# Nanobody mutants against Csx16

The target is the CRISPR-associated protein Csx16 from Betaproteobacteria.

Target sequence: MKTYLITRHPGAVAWFQQQGIQIDQHLPHLNAAQIAPQDKVYGSLPIHLAAQICAIGAEYWHLSLDMPPQLRGQELSATQLNTINARLERFVVTSP

Starting nanobody, numbered sequentially along the chain: QVQLVETGGGLVQAGGSLRLSCAASGRTSRIKNMAWFRQAPGTEREFVALIKRGGSTNYADSVKGRFVISRDNDKNMAYLQMNSLKSEDTAIYYCGAINFEVYNGPEDERLFAYWGQGTQVTVSS

Folding the sequences together gives this model.
């Protein structure tokens, strides 16, 4: 079992580091061929990629934010992410 | 930084009760969840109980109905009331803490940034 962080957002990388969450590998893009059953994937992935991770038998953990409209589209620091309720939520995503 | 210190461990007869305490110090205002894990010799550390800052709780199936976790946010304390103790409960009990909210997710020790040194609980038959 390995733990992956999939994100290109520097503030998210810093946020995970600040929380002390154990990450085996950080990647800027998902490579589904590397993901095995029972692996853990953290990120803010598009829904179809989250479904792909779940179909492999891995866990998808979403970095969820309460994004106010005035901050949409801006790059946020780890400190700013904390102010907008950065949290981890596990989702099971399926395609029909 | 957050420091955690467990107290209250000891030797107790099967069927007995014991209350563990975990004192948090340092930058405690950011603590969201506090939890107890335990580890018996030759085993992996296993989840026991978790309590969120808002008071909601979660328990391992093996301790449900026997153990009660609680916390005092003003004193930065967490407690584990252990009742109807069994020999299988013999372990080192560790207090853990994390600074972010987790939803729908498992009680994974890899999420915990802060740990105490542990306190031994021994249940004799």
């Amino acid at each position: 079992m390995k733990t992956y962080l999939i994100t290109r957002h520097p503030g998210a990388v810093a946020w995970f580091q600040q929380q002390g969450i154990q990450i085996d590998q950080h990647l800027p893009h998902l490579n589904a061929a590397q993901i095995a059953p029972q692996d853990k994937v953290y990120g803010s992935l598009p829904i179809h990629l989250a479904a792909q991770i779940c179909a492999i038998g891995a866990e998808y953990w979403h970095l969820s934010l309460d994004m106010p409209p005035q901050l949409r589209g801006q790059e946020l620091s780890a400190t700013q992410l904390n102010t907008i309720n950065a949290r981890l939520e596990r989702f099971v995503v399926t395609s029909p | 930084q957050v420091q955690l210190v467990e107290t209250g461990g000891g030797l107790v007869q099967a069927g007995g009760s014991l209350r563990l305490s975990c004192a948090a110090s340092g930058r405690t205002s950011r603590i969201k969840n506090m939890a107890w894990f335990r580890q018996a010799p030759g085993t992996e550390r296993e989840f026991v109980a978790l309590i969120k800052r808002g008071g909601s709780t979660n328990y391992a199936d093996s301790v449900k109905g026997r153990f009660v976790i609680s916390r005092d946010n003003d004193k930065n304390m967490a407690y584990l009331q252990m009742n109807s103790l069994k020999s299988e409960d013999t372990a080192i009990y560790y207090c853990g803490a994390i600074n972010f909210e987790v939803y729908n997710g498992p009680e994974d020790e890899r999420l915990f940034a802060y740990w105490g040194q542990g306190t031994q609980v021994t249940v004799s038959s």

All structures and binding outcomes described here are computed, and none has been measured.

Mutant 1. N99T and A113P, both in CDR3, give a better predicted binder and are carried forward. The starting design has no reliable placement on the target. Now Thr99 hydrogen-bonds to Gln19 in a target helix, and Pro113 rests against target Gln19 and Gly20. A short hydroxyl side chain and a rigid ring may suit this helix end, although their effects are not separated.

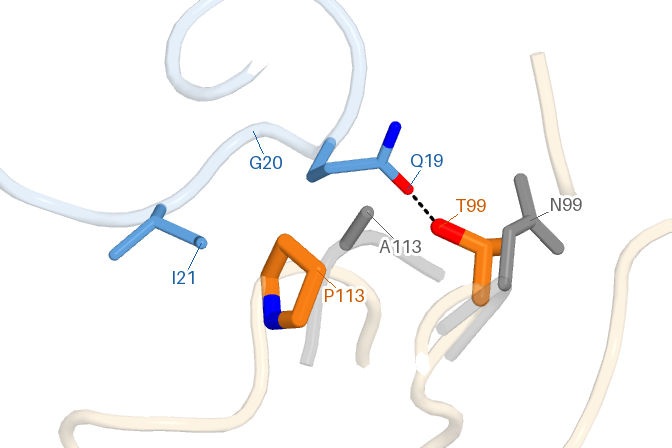
A113P and N99T beside target Gln19, Gly20 and Ile21, with old side chains in gray, new ones in orange and target residues in blue. The close-ups each come from a single predicted structure, whose polar contacts are dashed; the description keeps to bonds found in a majority of the models.

Mutant 2. With Y103S, P113A and Y114D, the nanobody is a far poorer predicted binder than the best design so far. Tyr103 had packed against target Arg87 and Glu89 while pairing its backbone with Leu88 and Arg90, and Tyr114 had only grazed target Gln19. No dependable pose remains, possibly because the smaller side chains at 103 and 113 give up packing at two sites.

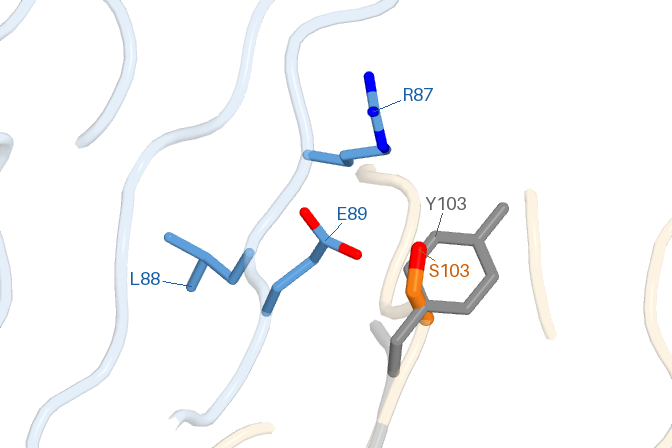
Y103S near target Arg87, Leu88 and Glu89.

Mutant 3. Y103R with N104G makes neither a better nor a poorer predicted binder, so mutant 1 stands. Arg103 keeps the backbone pairing and forms a salt bridge with target Glu89, but lies near the positive Arg87. Gly104 loses the asparagine's packing and hydrogen bond to target Arg90, while binder Glu101 gains contact with Arg87. These gains and losses may cancel.

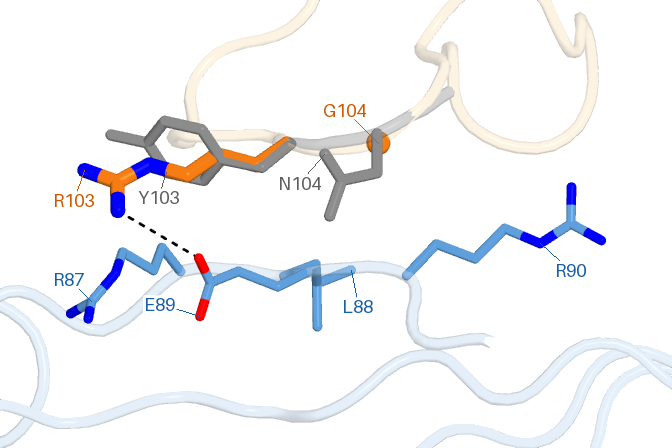
Y103R and N104G along target Arg87 to Arg90.

Mutant 4. A poorer predicted binder results from R30G and D108K. Asp108 had formed a salt bridge with target Lys40, despite the nearby negative Glu59. Lys108 merely brushes Glu59, and binder Leu111 loses its packing against target Tyr42, though Arg110 gains contact with target Met1. The broken salt bridge is a plausible cause, but Gly30 in CDR1 also gives up light contact with the target helix.

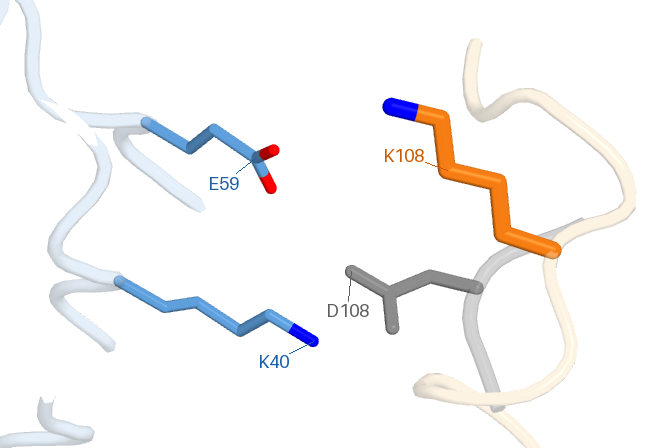
D108K with target Lys40 and Glu59.

Mutant 5. N58Y, T99N and P113A yield a poorer predicted binder. Asn58 in CDR2 had no lasting target contact, whereas the two reversions remove the threonine and proline that engaged target Gln19 and Gly20. Like the starting design, this mutant cannot be placed with confidence, which suggests that the reversions matter most.

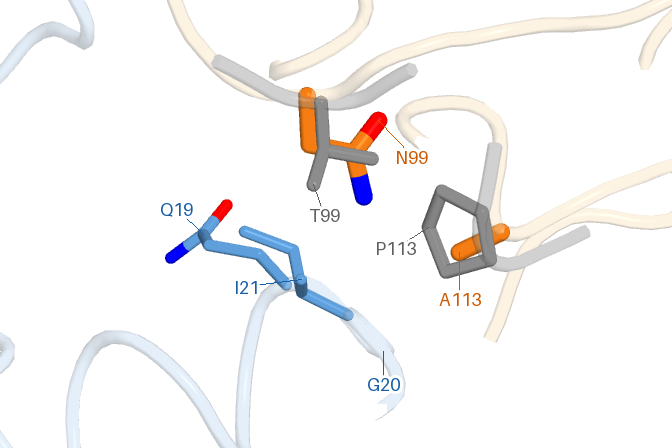
P113A and T99N near target Gln19, Gly20 and Ile21.

Mutant 6. Combining T99I and R110I produces a far poorer predicted binder, with no settled pose. Arg110 had packed against target Lys40 despite their like charges. Isoleucine removes that repulsion, but at position 99 it cannot supply threonine's hydroxyl to target Gln19. Either change could be responsible.

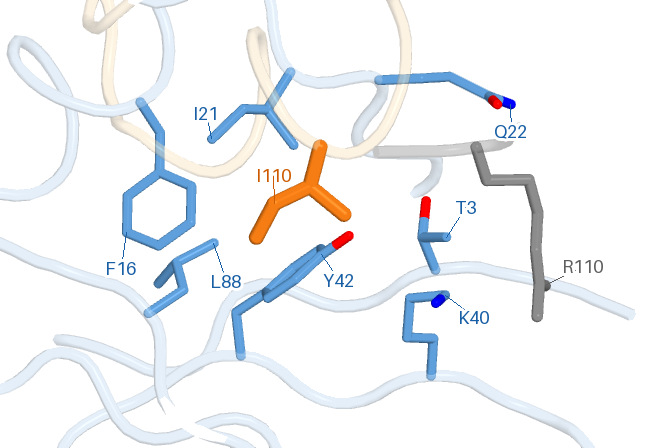
R110I laid onto the earlier design's pose, among target residues including Ile21, Lys40 and Tyr42.

Mutant 7. S29F, Y103R and R110H make a better predicted binder, which becomes the best design so far. His110 keeps the packing against target Lys40 without the like-charge conflict and also reaches Trp61. A largely neutral ring plausibly suits this basic and aromatic patch. Arg103 preserves the tyrosine's strand contacts, though near the positive target Arg87, which binder Glu101 now touches. Position 29 makes no steady contact before or after, and no change is tested alone.

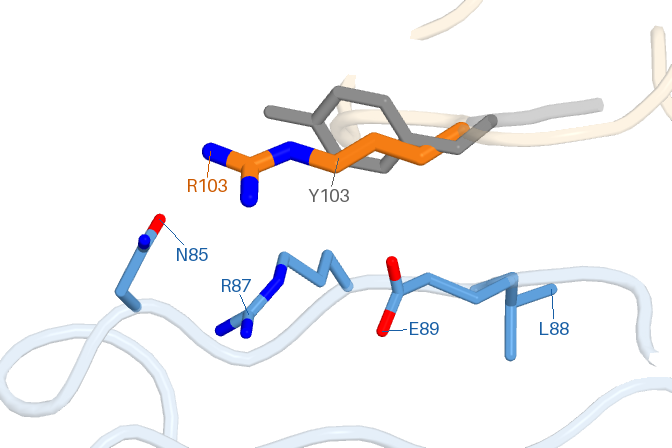
Y103R beside target Asn85, Arg87, Leu88 and Glu89.

Mutant 8. The mutant carrying V102K, N104G and P106V is a far poorer predicted binder than mutant 7. Val102 had packed against target Trp61, Pro106 had skimmed the same residue, and Asn104 had hydrogen-bonded to target Glu89. The pose becomes uncertain, perhaps because a charged lysine fits badly where valine met the aromatic ring.

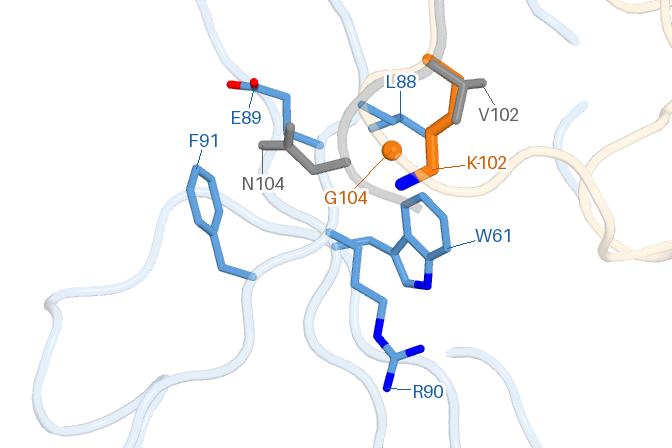
N104G and V102K laid onto the earlier design's pose, with target Trp61 and Leu88 to Phe91.

Mutant 9. G54D and V102I together give a poorer predicted binder. Ile102 packs against target Trp61 as valine did, and binder Pro106 now packs there too. Position 54 in CDR2 has no stable contact in either form. The contacts do not explain the decline.

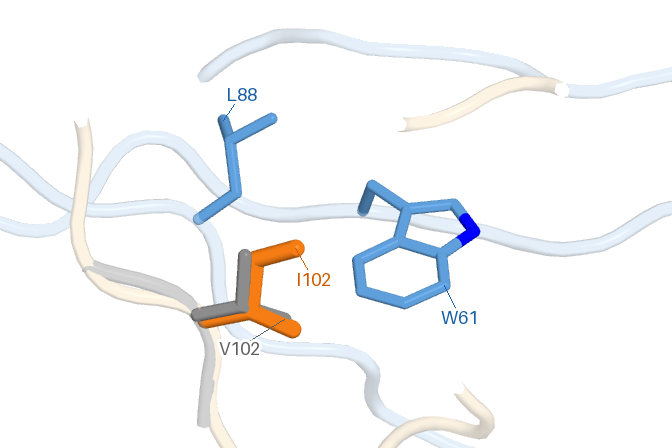
V102I with target Trp61 and Leu88.

Mutant 10. After N104I and L111M, the design is a far poorer predicted binder and has no reliable pose. Isoleucine lacks the polar group with which Asn104 could hydrogen-bond to target Glu89. Leu111 had sat against target Tyr42 and Trp61, and the more flexible methionine may fill that space less well.

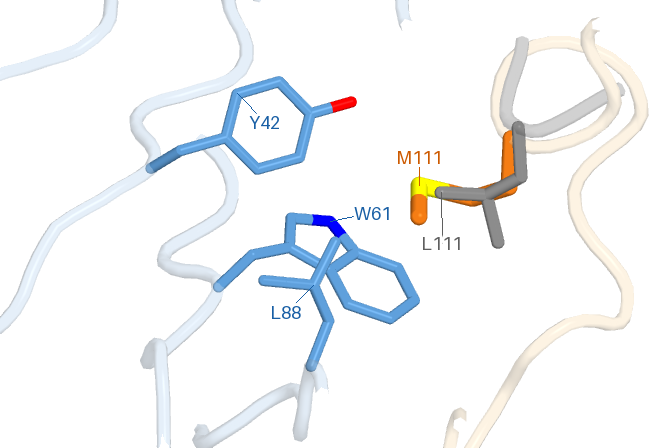
L111M beside target Tyr42, Trp61 and Leu88.

Mutant 11. R103W and G105S lead to a far poorer predicted binder. Arg103 had lain along the target strand from Arg87 to Arg90, with Gly105 just reaching target Trp61 and Arg90. The mutant has no convincing placement. A bulky indole, or the loss of glycine's flexibility, may disturb the backbone pairing.

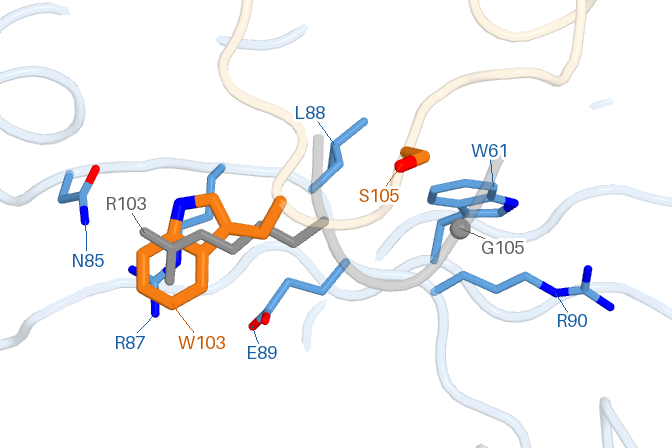
R103W and G105S near target Trp61, Asn85 and Arg87 to Arg90.

Mutant 12. V102L with R103S is a far poorer predicted binder, again without a trustworthy pose. Leucine alters the shape presented to target Trp61, and serine is probably too short to reproduce arginine's packing against target Arg87 and Glu89. Both mutants with Ser103 fare badly, although each carries other changes.

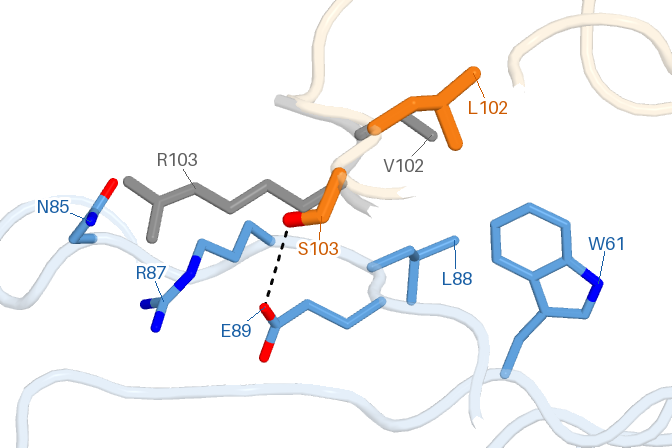
R103S and V102L with target Trp61, Asn85 and Arg87 to Glu89.

Mutant 13. The reversions T99N, R103Y and H110R leave a far poorer predicted binder whose position on the target is unresolved. They remove the threonine bonded to target Gln19 and the histidine packed against target Lys40 and Trp61. Because Tyr103 and Arg110 were compatible with a defined pose in mutant 1, suspicion falls on Asn99, though Phe29 also differs from that design.

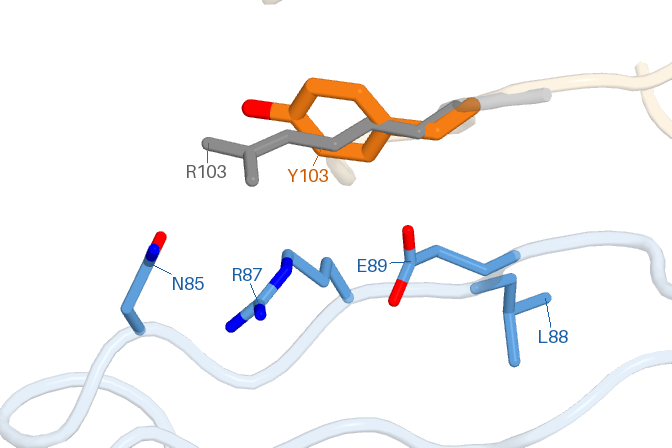
R103Y beside target Asn85, Arg87, Leu88 and Glu89.

Mutant 14. I98R and N104G give a far better predicted binder, and both are carried forward. Position 98 has no steady target contact before or after, and Gly104 trades the hydrogen bond to target Glu89 for glancing contact with Trp61 and Arg90. Elsewhere, binder Arg30 gains a hydrogen bond to the backbone of target Gln18, Pro113 meets target Ile21, and Glu101 stops packing against target Arg87. The benefit may be indirect, through the shape of CDR3. N104G also appeared in mutants 3 and 8, so it cannot simply take the credit.

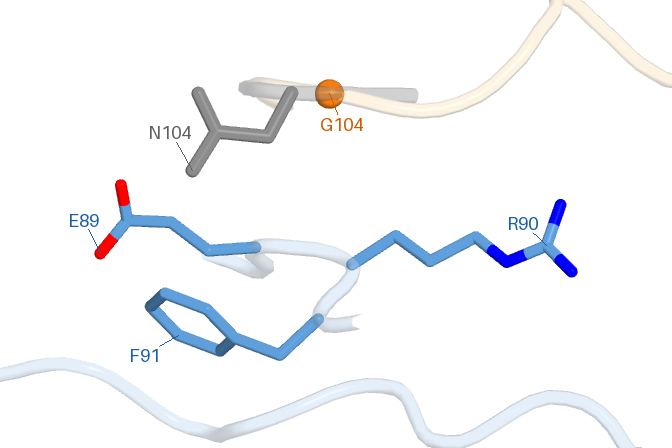
N104G next to target Glu89, Arg90 and Phe91.

Mutant 15. With K32R, G54D and V102I, the nanobody is about as good a predicted binder as mutant 14, which remains the best design so far. Positions 32 and 54 stay out of steady contact, and Ile102 retains the packing against target Trp61. Binder His110 loses its hydrogen bond and packing with target Tyr42 but reaches Met1, while Arg103 sheds its charge conflict with target Arg87.

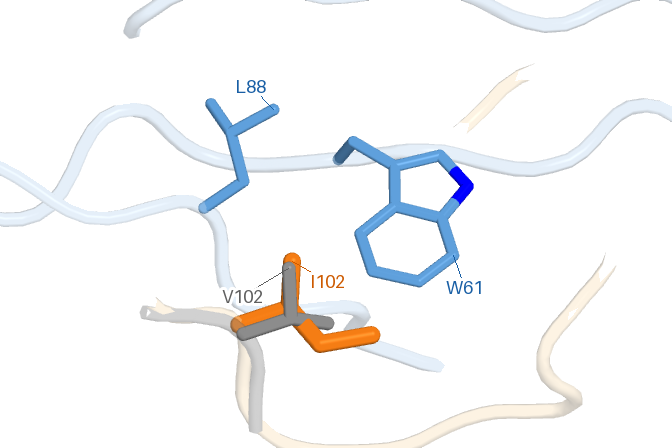
V102I beside target Trp61 and Leu88.

Mutant 16. K32R and V102I without G54D make a comparable predicted binder and are not kept. The larger Ile102 reaches target Leu88 as well as Trp61, binder Arg103 forms a salt bridge with target Glu89, and Arg30 packs against target Gln18. Binder His110 exchanges target Tyr42 and Trp61 for Met1, which may offset those gains.

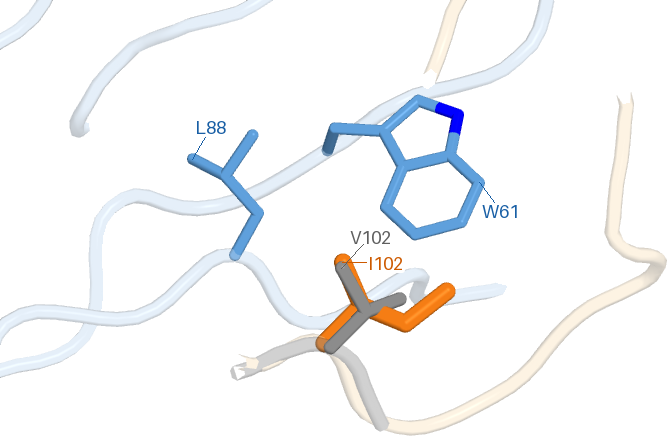
V102I near target Trp61 and Leu88.

Mutant 17. G54D and V102I leave an essentially equal predicted binder and are not adopted. Ile102 touches target Trp61 and Leu88, binder Arg103 bridges to target Glu89 clear of Arg87's charge, and Asp54 makes no lasting contact. The same pair did worse in mutant 9, so its effect appears to depend on the surrounding sequence.

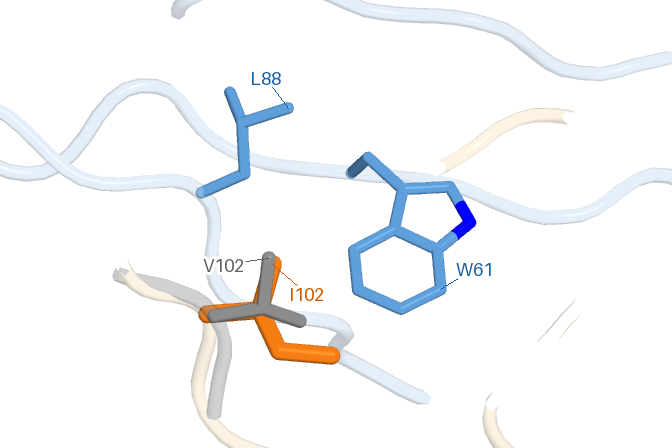
V102I alongside target Trp61 and Leu88.

Mutant 18. K32R plus P106G is a predicted binder on a par with the best design so far, which is retained. Position 106 swaps a faint contact with target Arg90 for one with Trp61, and Arg32 remains unengaged. Binder Arg30 loses its hydrogen bond to target Gln18, suggesting that this bond is dispensable.

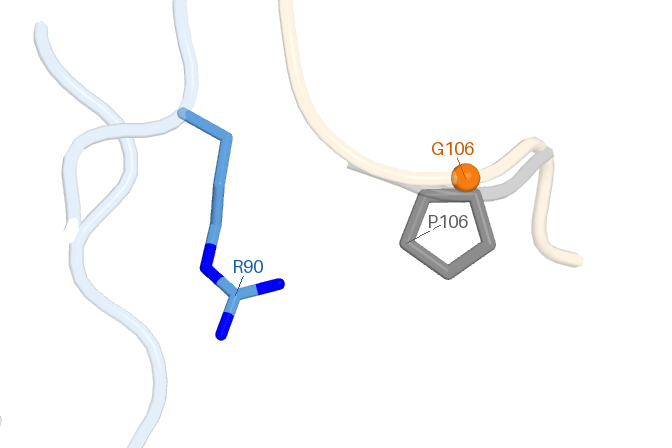
P106G with target Arg90.

Mutant 19. F100I, E101P and R103H result in a far poorer predicted binder. Yet Ile100 touches the same target residues as phenylalanine (Trp15, Gln19, Ile21 and Leu88), and Pro101 and His103 keep the backbone pairing. Despite some new packing, binder Arg30 loses its bond to target Gln18 and His110 leaves target Tyr42. Both losses were tolerated separately before, so the contacts explain little. Isoleucine may fill the hydrophobic site less fully.

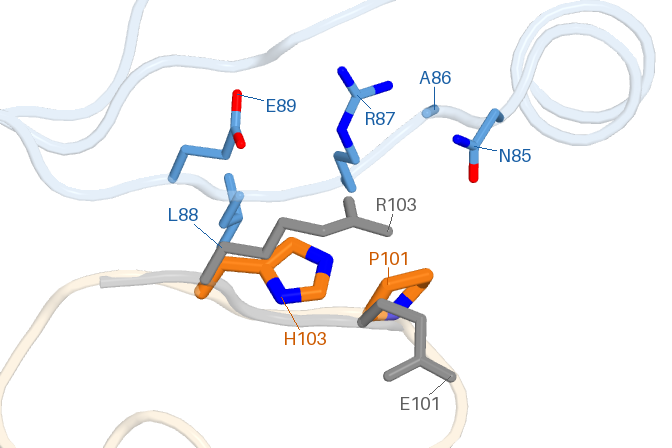
R103H and E101P along target Asn85 to Glu89.

The best design overall is mutant 14, a far better predicted binder than the start, with a confidently modelled interface. It carries S29F, I98R, N99T, Y103R, N104G, R110H and A113P.

Final sequence: QVQLVETGGGLVQAGGSLRLSCAASGRTFRIKNMAWFRQAPGTEREFVALIKRGGSTNYADSVKGRFVISRDNDKNMAYLQMNSLKSEDTAIYYCGARTFEVRGGPEDEHLFPYWGQGTQVTVSS

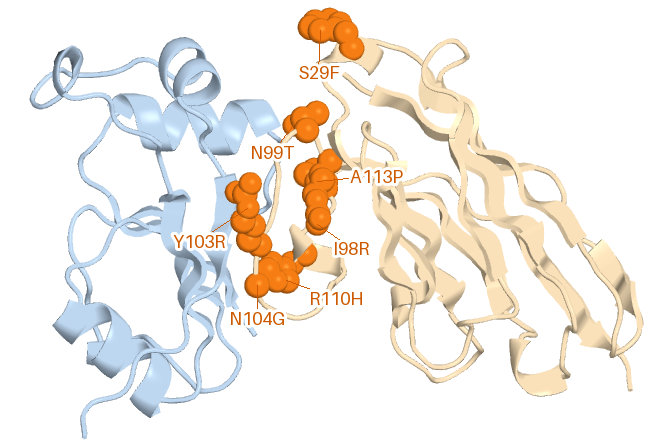
The final complex, with the target in pale blue, the binder in pale orange and side chains that differ from the start as orange spheres.

The predictions favor a binder whose CDR3 pairs its backbone, at positions 101 and 103, with target Leu88 and Arg90. Toward the target helix and adjoining loop, they favor Thr99 to hydrogen-bond with Gln19, Phe100 to pack among Trp15, Ile21 and Leu88, and Pro113 to cover Gly20 and Ile21. On the strands, target Trp61 is served by valine or, depending on context, isoleucine at binder position 102, and by leucine at 111. Arginine or tyrosine at 103 packs across target Arg87 and Glu89, Asp108 pairs with target Lys40, and His110 fits among target Lys40, Tyr42 and Trp61. Binder Arg98 and Gly104 are favored together, despite little direct contact.

The predictions disfavor mutants that replace Thr99, Pro113 or Leu111, put lysine at 102 or 108, or put serine, tryptophan or histidine at 103. These changes were always accompanied by others, so each warning is an inference.